A tryptophan juts from a helix on the target, a rhodanese domain-containing protein from Burkholderiaceae. A tyrosine-bearing loop and a cluster of basic side chains lie nearby. All structures here were computed, and every statement about binding comes from a prediction rather than a measurement.

Target: MSTLDQLYAKADERRAQGALNYAGALLPVEAFELLQLDPSARLVDVRTRAELDWIGRPLVGDGQYLHLEWTRYPGGVPNAEFVNELKAALPAADTPILFLCRSAARSKLAAVASAQAGYTKAFDLLEGFEGTKDAEGHRKTVDGWCFRKLPWIGA

Starting design, an 86-residue minibinder: MLTPEEIFEAALEDERESALEIQRDFVRRIRRAAERGDPRDYRKAMRIMDENFHNYAREYFKGDPEALREAEEIEREYERLRRRYR

This is the structural model for those sequences.
Amino acid sequence: MSTLDQLYAKADERRAQGALNYAGALLPVEAFELLQLDPSARLVDVRTRAELDWIGRPLVGDGQYLHLEWTRYPGGVPNAEFVNELKAALPAADTPILFLCRSAARSKLAAVASAQAGYTKAFDLLEGFEGTKDAEGHRKTVDGWCFRKLPWIGA
Amino acid sequence: MLTPEEIFEAALEDERESALEIQRDFVRRIRRAAERGDPRDYRKAMRIMDENFHNYAREYFKGDPEALREAEEIEREYERLRRRYR
Repeated sequence: MSTLDQLYAKADERRAQGALNYAGALLPVEAFELLQLDPSARLVDVRTRAELDWIGRPLVGDGQYLHLEWTRYPGGVPNAEFVNELKAALPAADTPILFLCRSAARSKLAAVASAQAGYTKAFDLLEGFEGTKDAEGHRKTVDGWCFRKLPWIGA
Repeated sequence: MLTPEEIFEAALEDERESALEIQRDFVRRIRRAAERGDPRDYRKAMRIMDENFHNYAREYFKGDPEALREAEEIEREYERLRRRYR
């Protein structure tokens, strides 16, 4: 079993353990390794434009990054076109997709919506970009893409 | 294991919290750039603030009075800085 096969198996293991309504979940280091090993995989960042403009974003392979707001900003209105926009950008239903948000709450909703739309490899990227708060209320200090020192660029 | 409704509420809370954190940071960045005499930096930050946070607080936070109060205070502080350093 290849390293890539082992990563997909781990995502499916988490699907089964959590009874998830999407294809599974991967930790940030696992997700990054999958993106390096599978050129067809995409990271779909569902954070708002304001989060990108201020916080920054993950760096992945050429053509593997897609920004698609789960909630439109400004205004905080649900993106009613999310699934249509996803299908337009990634028309193959078997595209492996890792959904990323700040701390992995929105990414779960995006993964569910995508699975309901027919995507067979919709994954949650666990911990998110910035992760959870520490005891002092700071992020990027406990978990997440940035804490794990994966490639990213600030705003 | 969270229910679908609990996941939805957690996502809404996270988005609102992110917006407040970003707004606080923008105001602080503008103040510090102005204090060090860096108009390129504070004008860049003001443009981002205007493009992303203009006049949305009442609708975005209307279900959360405490968050709305904080968002409105941050907006007032931003407008004071914007007027001074425009």

The binder's first helix ran from the target's Leu109, past Arg102 and Arg106, to Trp54. Its second helix lay against the target's loop from Tyr73 to Gly76. Each variant was made from the best design so far and compared with it.

## Positions 7, 25 and 44

Mutating isoleucine 7 to leucine, aspartate 25 to leucine and lysine 44 to arginine was predicted to boost binding. Ile7 had touched only the target's Leu109, whereas Leu7 also reached Ala105 and Lys108. Leu25 gave up a hydrogen bond to the target's Trp54 but still lay against it, and Arg44 made no lasting contact. Better nonpolar packing plausibly helped, though no single mutation could be credited. All three were carried forward.

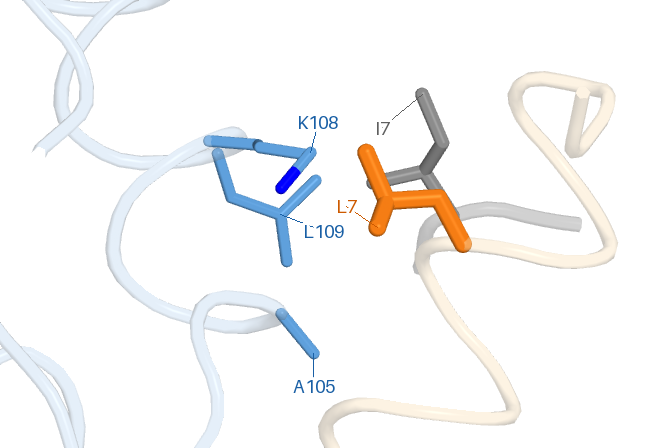
Isoleucine 7 to leucine beside the target's Ala105, Lys108 and Leu109, with the old side chain gray, the new one orange and target residues blue. Only one of the repeated predictions is pictured each time, with dashes for its possible hydrogen bonds; the text follows the consensus of the predictions, so the two can differ.

## Positions 15, 18 and 60

A variant combining glutamate 15 to methionine, serine 18 to threonine and tyrosine 60 to valine was expected to be a weaker binder and was dropped. Glu15 had rested on the target's Thr71 and Arg106, Ser18 had hydrogen-bonded to its Glu51, and Tyr60 had covered its Gly75 and Gly76. The variant could not be placed reliably, leaving the cause open.

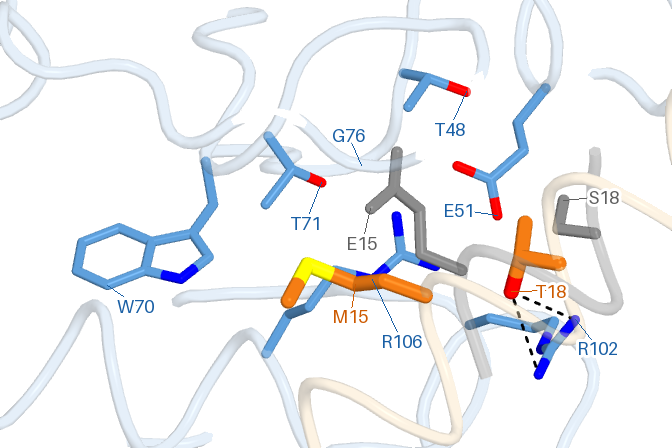
Glutamate 15 to methionine and serine 18 to threonine near the target's Glu51, Thr71 and Arg106.

## Positions 14, 18 and 29

Aspartate 14 to tyrosine, serine 18 to tyrosine and arginine 29 to phenylalanine were together predicted to diminish binding greatly, and were discarded. No dependable model emerged. Asp14 had formed salt bridges with the target's Arg102, Arg106 and Arg139, which tyrosine cannot do. That loss may have mattered, but the mutations also altered contacts with the target's Glu51 and Trp54.

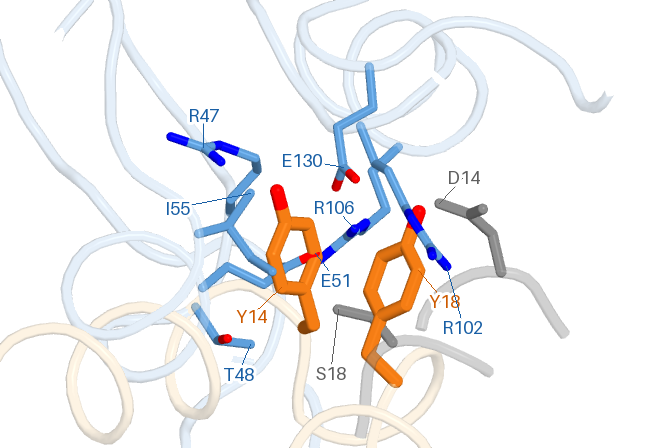
Aspartate 14 to tyrosine and serine 18 to tyrosine, overlaid on the earlier design's pose, near the target's Glu51, Arg102 and Arg106.

## Position 18

With serine 18 to threonine alone, the binder was predicted to bind far more weakly, so serine stayed. Ser18 had fitted against the target's Glu51 and Arg102, and the variant's placement was uncertain. Threonine retains a hydroxyl, so the trouble probably lay in its branch next to the backbone, which can crowd a close interface and suits helices poorly.

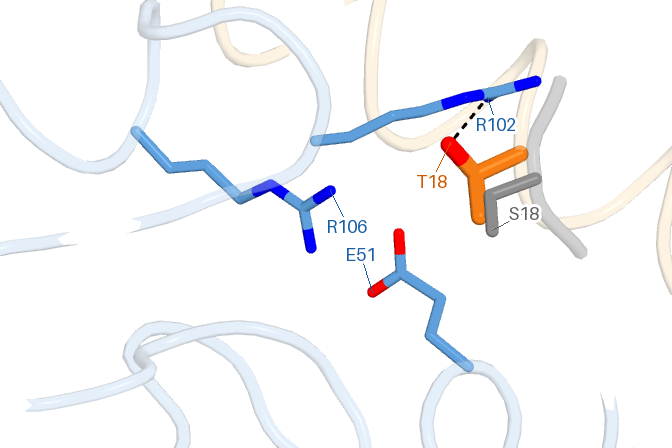
Serine 18 to threonine near the target's Glu51, Arg102 and Arg106.

## Positions 26 and 48

Pairing phenylalanine 26 to leucine with isoleucine 48 to phenylalanine gave what was expected to be a stronger binder. Leu26 preserved the contact with the target's Trp54. Ile48 had made no consistent contact, but Phe48 met the target's Ala50, Trp54 and Tyr73, and the binder's Arg44 now also touched Trp54. Fuller enclosure of the tryptophan was a likely benefit of the pair, and both were kept.

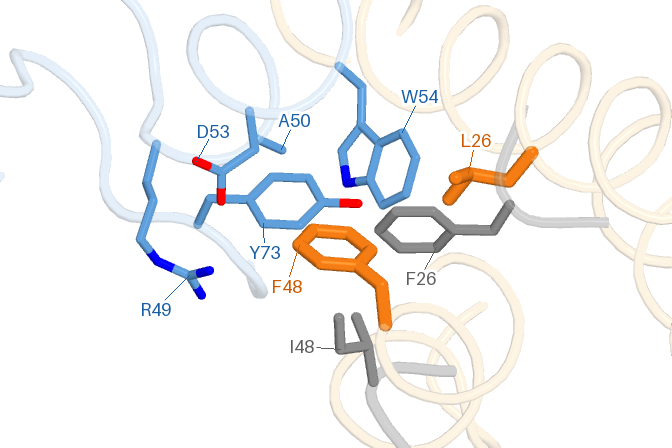
Isoleucine 48 to phenylalanine and phenylalanine 26 to leucine around the target's Ala50, Trp54 and Tyr73.

## Positions 11, 45 and 53

Predicted binding fell steeply with alanine 11 to glutamine, alanine 45 to arginine and phenylalanine 53 to tyrosine, and none was retained. Ala11 had sat against the target's Ala105 and Arg106, Ala45 against its Trp54, and Phe53 against its Tyr73. Longer side chains may not have fitted where the alanines were, although no trustworthy pose was available to show this.

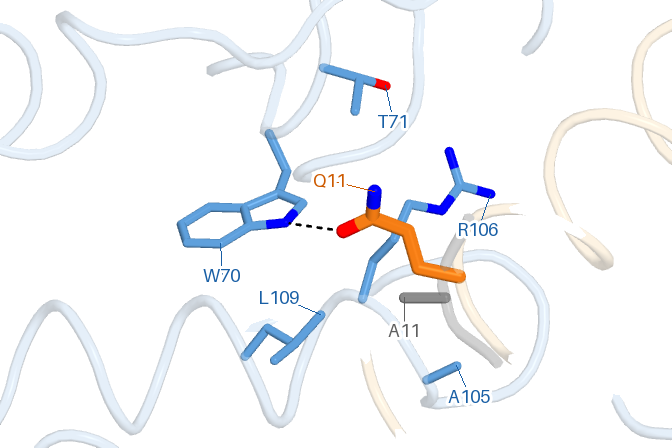
Alanine 11 to glutamine near the target's Ala105, Arg106 and Leu109.

## Position 17

Glutamate 17 to asparagine left predicted binding about the same and was not adopted. Glu17 had made salt bridges with the target's Arg102, Lys133 and Arg139, while Asn17 only grazed Arg102. The binder's Glu21 gained a bridge to Lys133, perhaps compensating. Exposed ion pairs also often contribute little, because water competes for them.

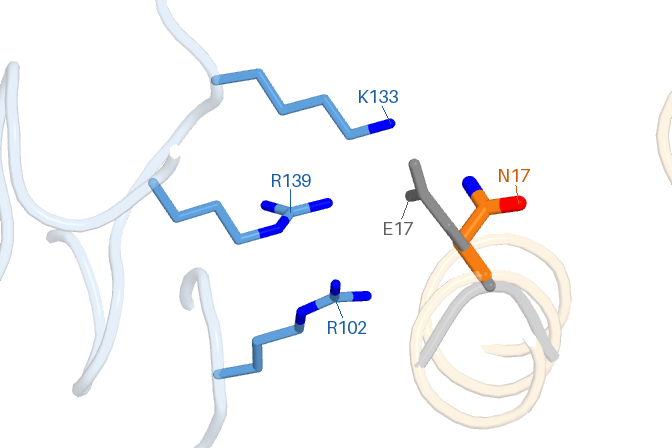
Glutamate 17 to asparagine facing the target's Arg102, Lys133 and Arg139.

## Positions 14, 48 and 60

Aspartate 14 to proline, phenylalanine 48 to glutamine and tyrosine 60 to glycine made a variant expected to be a much weaker binder. It had no reliable pose and was set aside. Proline removed the charge facing the target's arginines and could have kinked the helix. The other mutations stripped rings from the target's Trp54 and its Pro74 loop, so the blame could not be assigned.

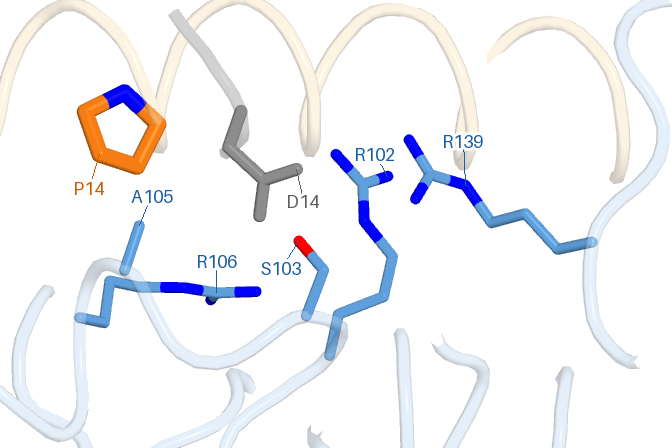
Aspartate 14 to proline near the target's Arg102, Ser103, Arg106 and Arg139.

## Positions 1 and 21

Methionine 1 to isoleucine with glutamate 21 to glutamine was predicted to make little difference, and neither was kept. Ile1 lost a contact with the target's Gly18. Gln21 traded a salt bridge to the target's Arg102 for a hydrogen bond, while removing a negative charge near its Glu130. The lost attraction and lost repulsion may have cancelled.

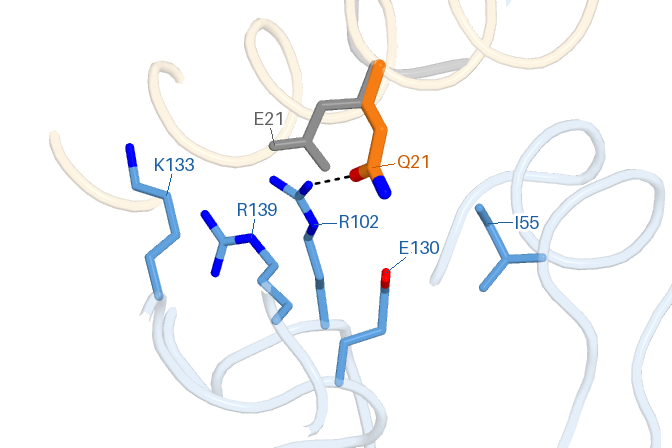
Glutamate 21 to glutamine near the target's Arg102 and Glu130.

## Positions 11 and 44

Alanine 11 to glutamate plus arginine 44 to tryptophan was predicted to diminish binding sharply and went no further. Arg44 had lain on the target's Trp54, and Ala11 on its Ala105 and Arg106. The new complex could not be modelled with confidence. As with glutamine, a longer residue at 11 may have lacked room, though neither was tested alone.

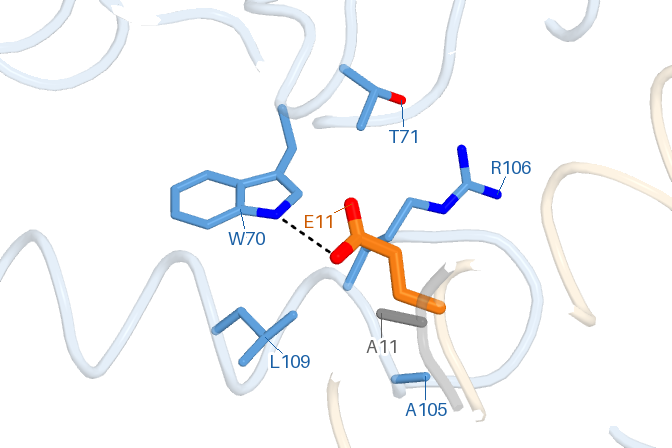
Alanine 11 to glutamate near the target's Ala105, Arg106 and Leu109.

## Positions 7 and 18

After leucine 7 to glutamate and serine 18 to tryptophan, the binder was predicted to bind more weakly, and both were rejected. Glu7 touched the target's Lys108 but lost Ala105 and Leu109. Trp18 spread over the target's Ala50, Glu51, Ile55 and Tyr73 without serine's hydrogen bond. Either loss could have outweighed the added packing.

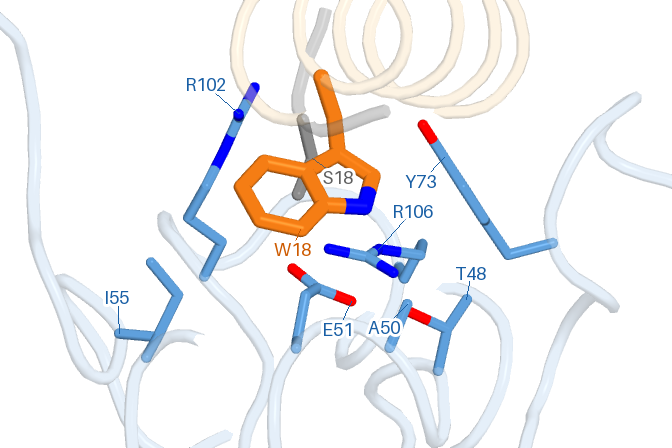
Serine 18 to tryptophan among the target's Ala50, Glu51, Ile55 and Tyr73.

## Position 53

Phenylalanine 53 to leucine had no clear effect on predicted binding, so phenylalanine remained. Leu53 no longer reached the target's Tyr73, suggesting that this ring contact added little.

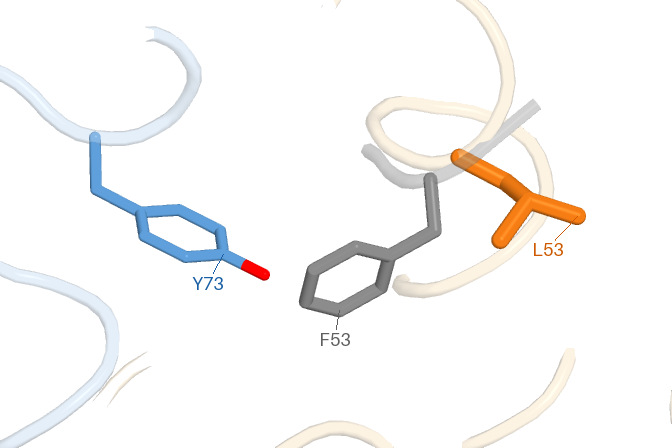
Phenylalanine 53 to leucine near the target's Tyr73.

## Position 48

The phenylalanine 48 to valine variant was expected to bind about as well and was not taken forward. Val48 still met the target's Trp54 but lost Ala50 and Tyr73, while the binder's Tyr60 gained a hydrogen bond to Tyr73. The ring at 48 thus seemed dispensable, a caution against crediting it alone for the earlier gain.

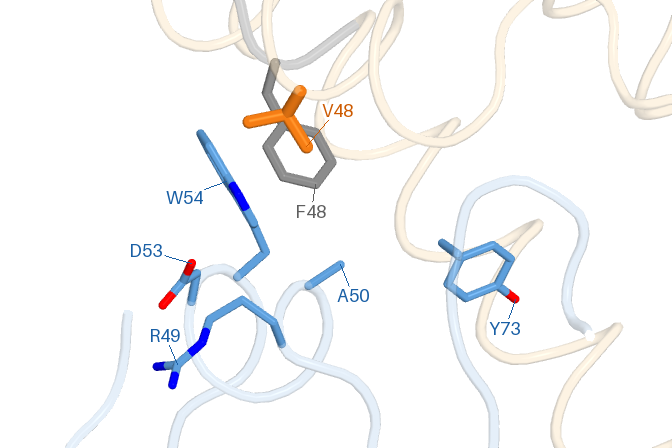
Phenylalanine 48 to valine near the target's Ala50, Trp54 and Tyr73.

## Positions 17, 18 and 60

Glutamate 17 to tyrosine, serine 18 to methionine and tyrosine 60 to tryptophan left predicted binding essentially level, and were not kept. Tyr17 gave up the salt bridges, and Trp60 still covered the target's Pro74 and Gly75. Met18 made no hydrogen bond but lay along the target's Glu51, Tyr73 and Arg102. Position 18 could apparently hold a longer, flexible chain, consistent with branching being threonine's problem.

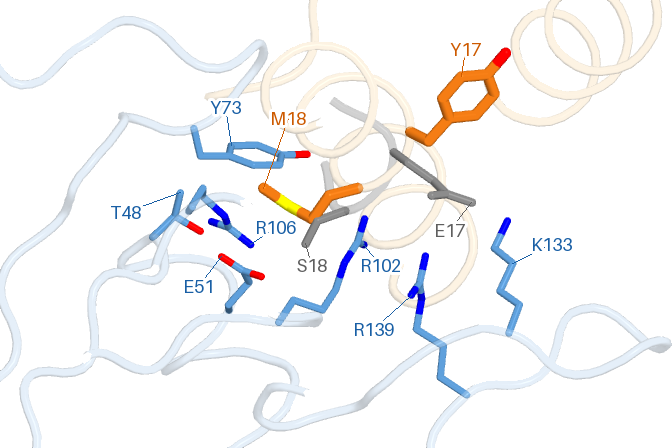
Serine 18 to methionine and glutamate 17 to tyrosine near the target's Glu51, Tyr73, Arg102 and Lys133.

## Position 25

Predicted binding held steady with leucine 25 to tryptophan, and leucine stayed. Both side chains touched only Trp54 on the target, so the larger ring found no new partner.

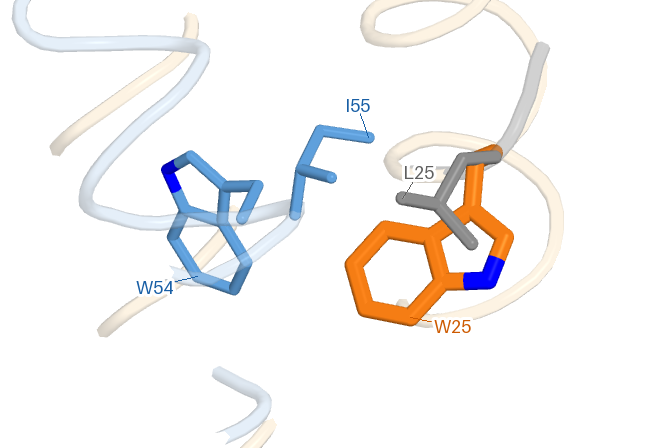
Leucine 25 to tryptophan beside the target's Trp54 and Ile55.

## Position 15

With glutamate 15 to methionine alone, the binder was predicted to bind more tightly, and the mutation was kept. Glu15 had pressed against the target's Thr48, Thr71 and Arg106 without a salt bridge. Met15 kept Thr48 and Arg106 and reached Tyr73, Pro74 and Gly76, while the binder's Leu12 and Arg16 also met that loop. Methionine probably filled this space without the cost of burying a charge. Its earlier pairing with Thr18 had likely masked the benefit.

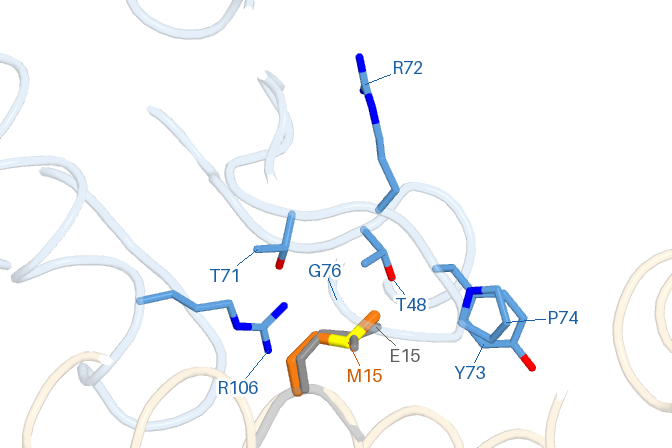
Glutamate 15 to methionine among the target's Thr48, Tyr73, Pro74, Gly76 and Arg106.

## What the predictions favor

This last variant was the best overall, with a confidently modelled interface, and was predicted to bind far more tightly than the start. It carried Leu7, Met15, Leu25, Leu26, Arg44 and Phe48.

Final design: MLTPEELFEAALEDMRESALEIQRLLVRRIRRAAERGDPRDYRRAMRFMDENFHNYAREYFKGDPEALREAEEIEREYERLRRRYR

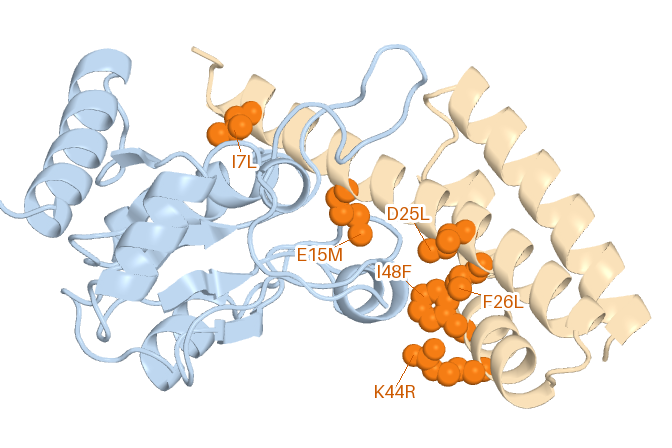
The final complex, with the target pale blue, the binder pale orange and side chains that differ from the start as orange spheres.

The predictions favored nonpolar packing on both sides of a charged anchor. On the binder, that meant leucine at 7 against the target's Leu109, methionine at 15 against its Tyr73 loop, and nonpolar residues at 22, 25, 26 and 48 around its Trp54. Extra bulk at 25 brought no predicted gain, and valine sufficed at 48.

They also favored keeping the binder's Asp14 facing the target's arginines, small residues at 11 and 45, and an aromatic ring at 60, although these positions were changed only in combination. The binder's charges at 17 and 21 and its ring at 53 appeared optional. Position 18 suited serine beside the target's Glu51 and seemed to tolerate methionine. The clearest thing to avoid was threonine there, followed more tentatively by a charge at 7, longer side chains at 11 and the loss of Asp14.